# Reshaping a minibinder for a DUF6876 domain-containing protein

A phenylalanine on a loop marks this site on the target, a DUF6876 domain-containing protein. Beside it runs a helical surface of aromatic, aliphatic and charged side chains.

Target: MDNMLETAQFTGSQTFTRIGFNKSIMSEGVLYVAEKMKAFWLVQDVDLYVRELAKEGKNVNFIVCHVTPDGEGATMTFEDGNDEVLKTVNVSYTDFDFSRIKGEKLTVWVQPNEFGAYTIFLPSEY

Starting minibinder, 82 residues: NEEEILLKQVKDFQDYEKERYTSPKILSDPENIRLILNQVEIFKKSPYEEFRQLLIDFYTDLFKKNGASESLLQEVLRHLEQ

Here is the predicted structure of the unmutated complex.
Amino acid sequence: MDNMLETAQFTGSQTFTRIGFNKSIMSEGVLYVAEKMKAFWLVQDVDLYVRELAKEGKNVNFIVCHVTPDGEGATMTFEDGNDEVLKTVNVSYTDFDFSRIKGEKLTVWVQPNEFGAYTIFLPSEY
Amino acid sequence: NEEEILLKQVKDFQDYEKERYTSPKILSDPENIRLILNQVEIFKKSPYEEFRQLLIDFYTDLFKKNGASESLLQEVLRHLEQ
């Protein structure tokens, strides 16, 4: 059985899904990952961390979030569009199965939306 | 109507948040607790206040099933009740 997620098939998004109690939204590709990996919590955390970066006065007009395995958990990095690392987060434990992601690295992009919140999407959907 | 939309958002949030708790180690990480409290504060700033009891019941059950200490549970509930 092929367990690999087929994220490259998501080349754009026509519908978006609300994240949590605010007006942040995720693309069809991010929803696919979240559903397949039982990882809606991760998408919610990305939203919360980008909000923290904005409160710290960082430029959040374009954020690249990388999630990689790290022991029993994961490392999340948040970079601006110039490859400057703005924040690194250690997730102490997760059962997120990185073997299902090409290169064992999940990447999502984040941009502000017109409602004062954020849109989270896959690089292939840009 | 607006109330039905808001109720669905609360229920969706509950379903999504359950997925995080695959190990009692999750609640021993203070960063996870900090994120829970941040989400609670976002809830309190919205018109969703009438659903407060739903979230109280949700976290009470979730924390007990995942072996959280009583002191940790009371910290989260205190924020919800403010």

All structures and binding changes here are computed, not measured, and reflect how a structure prediction model rates each variant's interface.

Initially, binder helix 1 lies along target Phe40, Trp41 and Gln44, helix 2 meets target Tyr93, and helix 3 spans target Tyr49 to the loop phenylalanine, Phe21. Each round makes substitutions in the current lead, the best binder so far.

## Round 1: Lys25→Pro

Lys25, in binder helix 2, forms a salt bridge with target Glu72. Proline here is strongly disfavored by the calculation. No reliable binding mode emerges, probably because proline both removes the charge and disturbs the helical backbone.

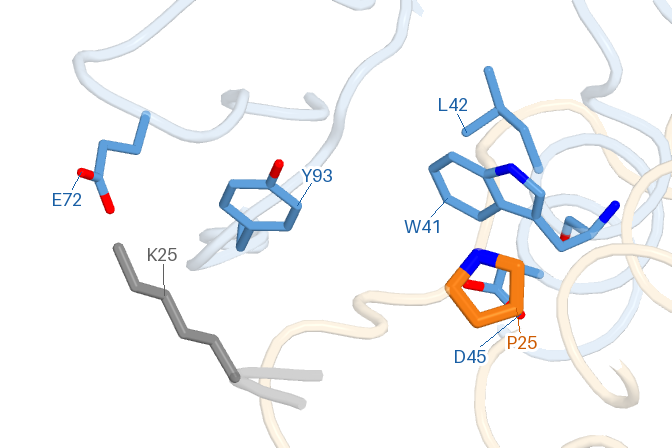
Lys25→Pro overlaid on the earlier pose, with the old side chain gray, the new one orange, and target Trp41, Asp45, Glu72 and Tyr93 blue. These views use one predicted model apiece and draw its polar contacts as dashes; only those that persist from model to model count as bonds in the text.

## Round 2: Arg20→Lys

Arg20, in binder helix 1, rests against target Trp41 and pairs with Asp45. The calculation strongly favors lysine, and this variant becomes the current lead.

Lysine keeps both interactions. Binder Tyr16 also gains contact with target Ile19 and Gln44, while binder Glu19 hydrogen-bonds to the backbone of target Phe40. The smaller charged group may let the helix settle more snugly.

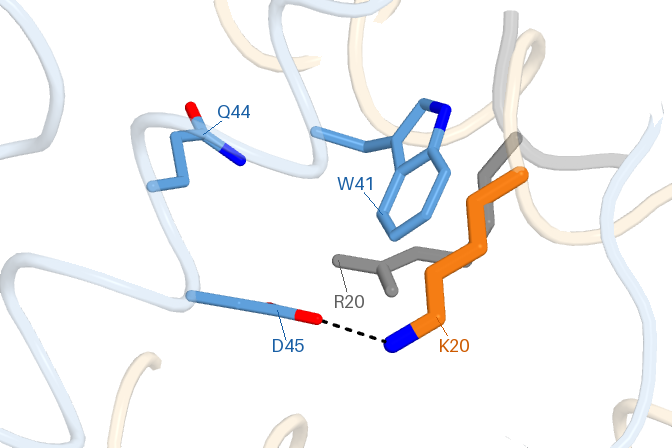
Arg20→Lys beside target Trp41, Gln44 and Asp45.

## Round 3: Ile42→Asp

Ile42, in binder helix 3, touches target Phe21. Aspartate is disfavored. It forms a salt bridge with target Arg51 instead, and binder Tyr16 loses target Ile19. The ion pair apparently cannot repay the loss of nonpolar contact.

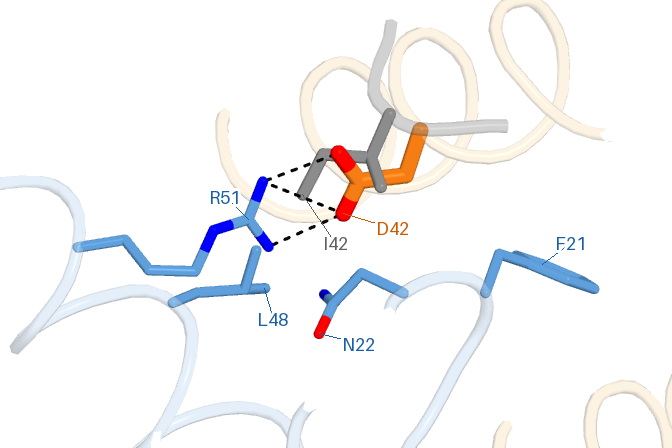
Ile42→Asp with target Phe21, Asn22, Leu48 and Arg51.

## Round 4: Asp12→Phe

Asp12, in binder helix 1, has no consistent target partner. Phenylalanine is heavily disfavored, leaving the binder's placement uncertain. The contacts offer no explanation.

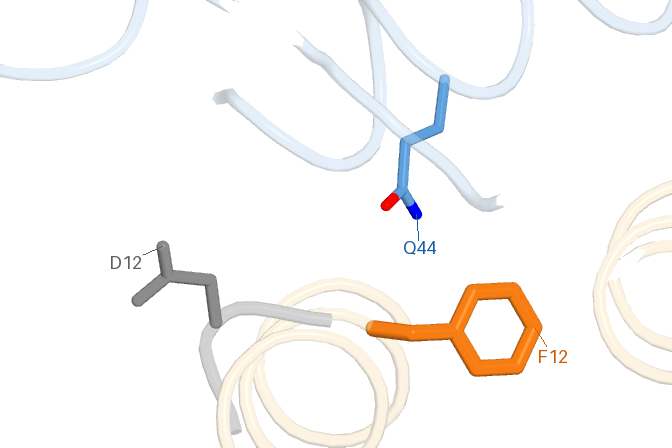
Asp12→Phe overlaid on the earlier pose, near target Gln44.

## Round 5: Phe43→His

Phe43, in binder helix 3, lies against target Phe21. The calculation strongly disfavors histidine. The new ring still meets Phe21, and binder Glu17 gains a hydrogen bond to target Gln44, but binder Tyr16 leaves target Ile19. A smaller, more polar ring probably suits this hydrophobic spot less well.

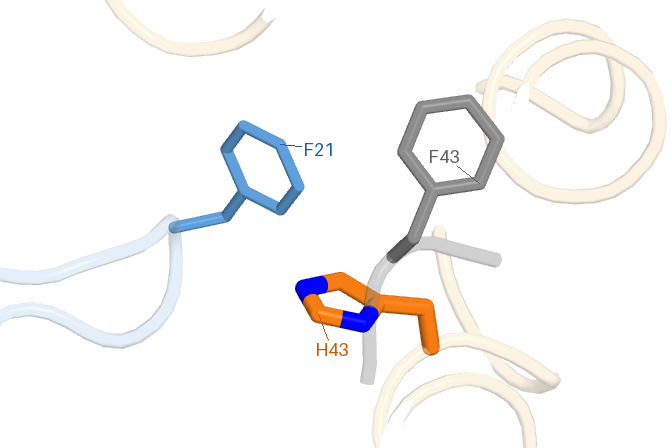
Phe43→His beside target Phe21.

## Round 6: Glu19→Arg/Leu35→Ile

Glu19, in binder helix 1, contacts target Lys38, Phe40 and Trp41 and hydrogen-bonds to the Phe40 backbone. Leu35, in binder helix 3, covers target Leu48 and Tyr49. Together, the substitutions are strongly disfavored.

The binder docks differently, with its Arg19 touching target Tyr93 and pairing with Asp95, while its Ile35 only grazes target Asp45, Leu48 and Tyr49. Either charge reversal near a lysine or altered side-chain branching could be responsible.

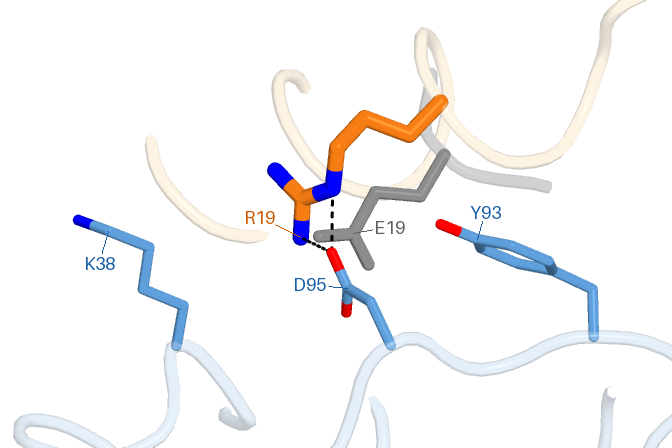
Glu19→Arg with target Lys38, Tyr93 and Asp95, the old binder overlaid on the new pose.

## Round 7: Tyr48→Trp

From a binder loop, Tyr48 leans on target Phe21. Tryptophan is disfavored by a wide margin. It retains that contact, so the cause is unclear, though the larger ring may fit awkwardly.

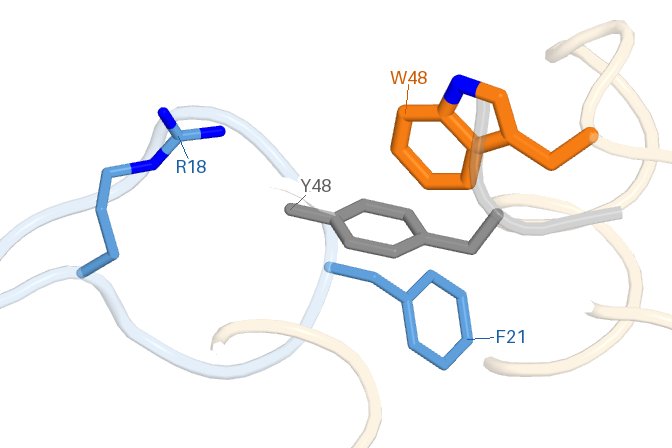
Tyr48→Trp with target Arg18 and Phe21.

## Round 8: Glu17→Val

Glu17, in binder helix 1, only brushes target Gln44. Valine is strongly disfavored by the calculation. It finds no lasting partner, and the binder adopts another pose. Valine's low helix propensity may contribute.

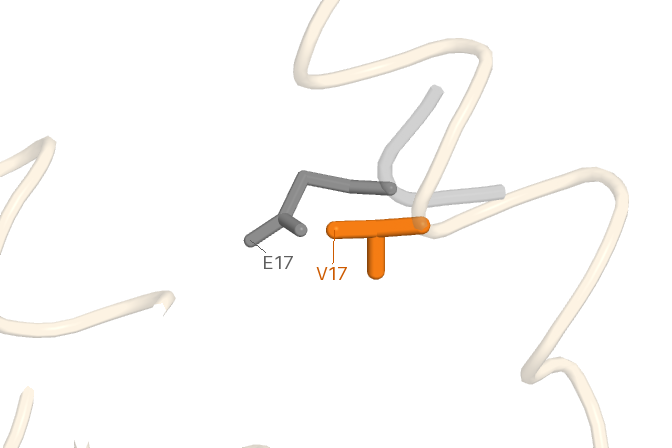
Glu17→Val, the old binder overlaid on the new pose, with no target residue near enough to draw.

## Round 9: Ile26→Lys/Phe43→Asn

Ile26, in binder helix 2, contacts target Tyr93, while binder Phe43 meets target Phe21. The calculation heavily disfavors this pair and yields no dependable pose. Both substitutions put polar groups where hydrophobic ones met aromatic rings, a plausible cost that cannot be assigned to either alone.

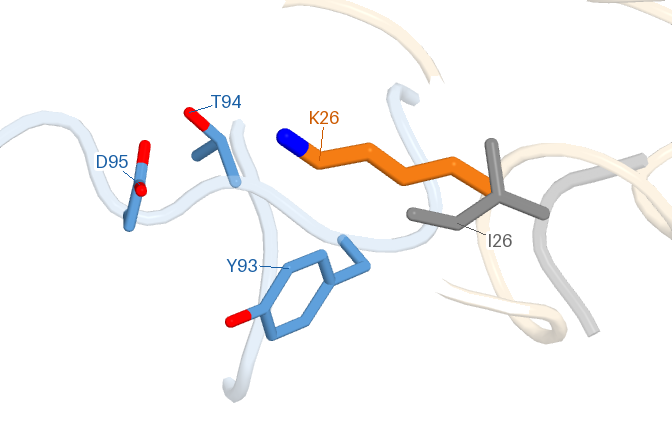
Ile26→Lys with target Tyr93, Thr94 and Asp95.

## Round 10: Tyr16→Ala/Asn38→Ala

Tyr16, in binder helix 1, touches target Ile19, Phe40 and Gln44. Asn38, in binder helix 3, hydrogen-bonds to target Glu52. The double substitution is favored and joins Lys20 in the current lead.

Ala16 keeps contact with target Phe40, and Ala38 just reaches target Leu48. Lost contacts do not explain a gain, but alanine's small size and preference for helices may help the binder sit against the target. Neither substitution is tested alone.

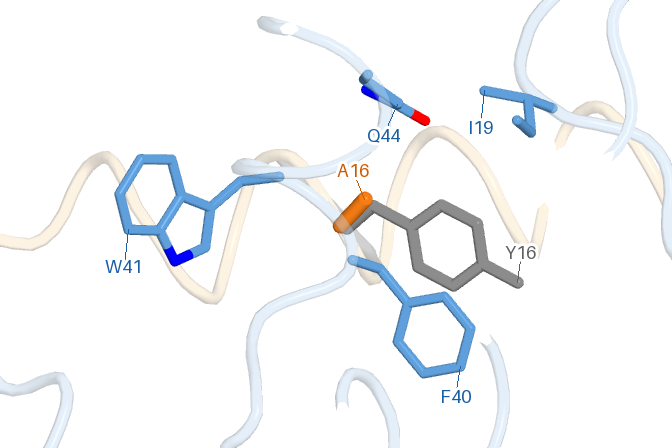
Tyr16→Ala with target Ile19, Phe40, Trp41 and Gln44.

## Round 11: Asp12→Phe/Gln39→Tyr

Binder Asp12 still lacks a regular partner, and Gln39, in helix 3, now rests on target Leu48. The combination is disfavored by the calculation.

Phe12 contacts target Ile19, Met26 and Phe40. Tyr39 lies against target Gln44 and Leu48, hydrogen-bonding to Asp45 and the backbones of Gln44 and Asp45. Binder Asp29 gains a hydrogen bond to the target's Ser92 backbone. However, binder Leu35, Ile42 and Leu55 lose target Leu48, Arg51 and Phe21, respectively, which may outweigh these additions.

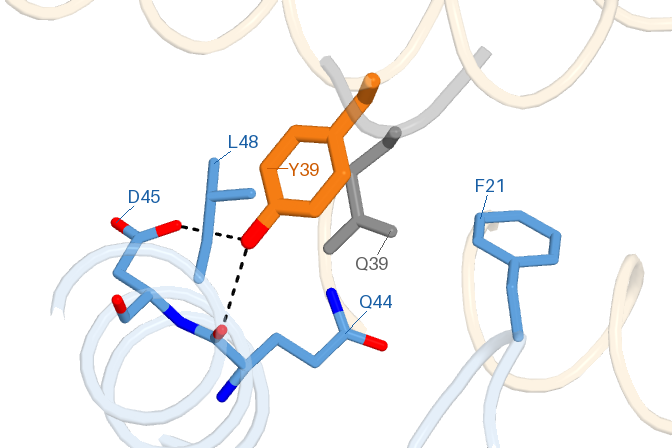
Gln39→Tyr with target Phe21, Gln44, Asp45 and Leu48.

## Round 12: Ser23→Asn

Ser23, in a binder loop, makes no persistent target contact in the current lead. Asparagine is strongly disfavored. It makes none either, while binder Val10 gains target Phe21 and binder Gln39 loses target Leu48. The effect may be indirect, through the loop's shape.

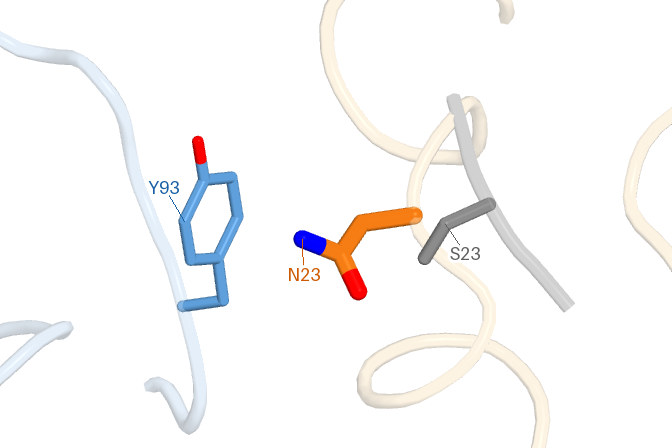
Ser23→Asn near target Tyr93.

## Round 13: Ile42→Asp

Binder Ile42 now contacts target Phe21, Asn22 and Arg51. The calculation disfavors aspartate in this background too. Only a salt bridge to Arg51 replaces that packing, again suggesting that nonpolar bulk matters more here than charge pairing.

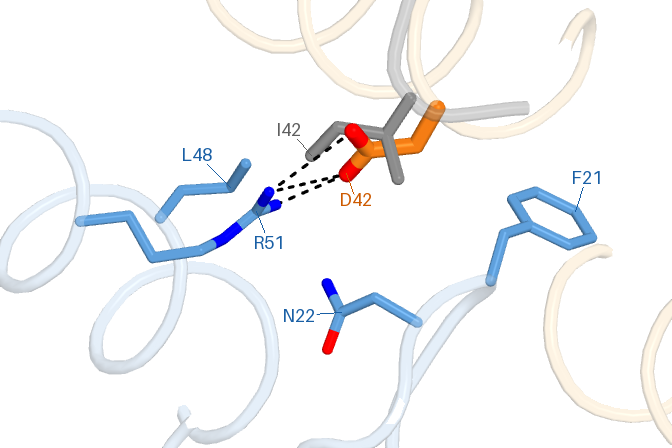
Ile42→Asp amid target Phe21, Asn22, Leu48 and Arg51.

## Round 14: Lys18→Gln/Ile42→Asp

Lys18, in binder helix 1, has no stable target contact, whereas binder Ile42 meets target Phe21, Asn22 and Arg51. This pairing is strongly disfavored.

Gln18 stays unengaged, and Asp42 hydrogen-bonds to target Asn22 and pairs with Arg51 but gives up Phe21. The penalty exceeds that of Asp42 alone, suggesting an added cost from Gln18 that the contacts do not explain.

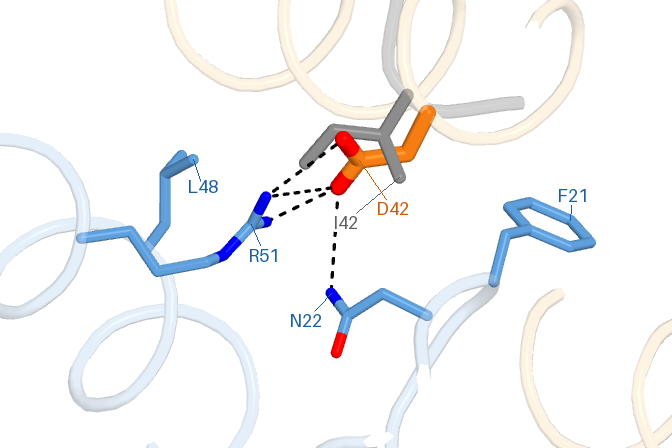
Ile42→Asp in the double variant, with target Phe21, Asn22, Leu48 and Arg51.

## Round 15: Asp12→Phe

Binder Asp12, without a steady partner, is now replaced alone in the alanine-bearing lead. Phenylalanine is strongly disfavored, and no convincing pose forms. Aspartate may serve the binder's own structure or charge balance, though this is conjecture.

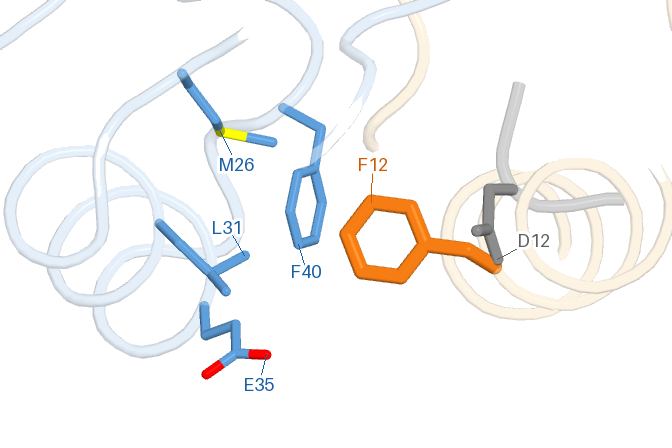
Asp12→Phe overlaid on the earlier pose, with target Met26, Leu31, Glu35 and Phe40.

## Round 16: Gln39→Tyr

Binder Gln39, which touches target Leu48, is also replaced alone. The calculation strongly disfavors tyrosine. It contacts target Gln44 and hydrogen-bonds to Asp45, but the pose shifts. Binder Ala16 gains target Trp41, while binder Ile42 and Leu55 lose target Arg51 and Phe21, respectively.

Both Tyr39 variants share these losses, suggesting that the ring displaces neighboring packing. Phe12 and Tyr39 each fare worse alone than together, so their effects are not additive.

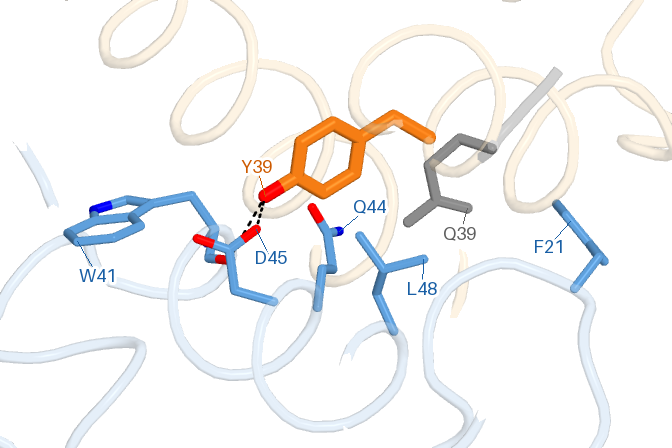
Gln39→Tyr with target Phe21, Trp41, Gln44, Asp45 and Leu48.

## What the target wants

The best design carries Tyr16→Ala/Arg20→Lys/Asn38→Ala. It is strongly favored over the start, and its interface is confidently predicted.

Final minibinder: NEEEILLKQVKDFQDAEKEKYTSPKILSDPENIRLILAQVEIFKKSPYEEFRQLLIDFYTDLFKKNGASESLLQEVLRHLEQ

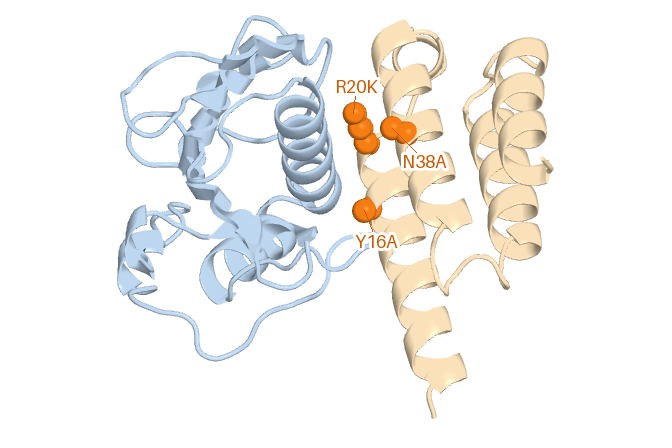
The final complex, with the target pale blue, the binder pale orange, and side chains that differ from the start as orange spheres.

The predictions favor hydrophobic side chains around target Phe21, supplied by binder Phe13, Ile42, Phe43, Tyr48 and Leu55. Aliphatic contacts extend the interface, with binder Leu35 on target Leu48 and Tyr49 and binder Ile26 on target Tyr93. At binder position 20, lysine is preferred to arginine against target Trp41 and Asp45, and alanines are favored jointly at 16 and 38. Polar links include binder Gln9 and Glu19 to the target backbone and binder Arg34 to target Glu52.

The predictions argue against polar replacements at binder positions 42 and 43, larger aromatics at 12, 39 and 48, and poor helix formers at 17 and 25. They also discourage trading established packing for extra hydrogen bonds or salt bridges, or assuming that residues without target contacts, such as binder Asp12 and Ser23, are free to change.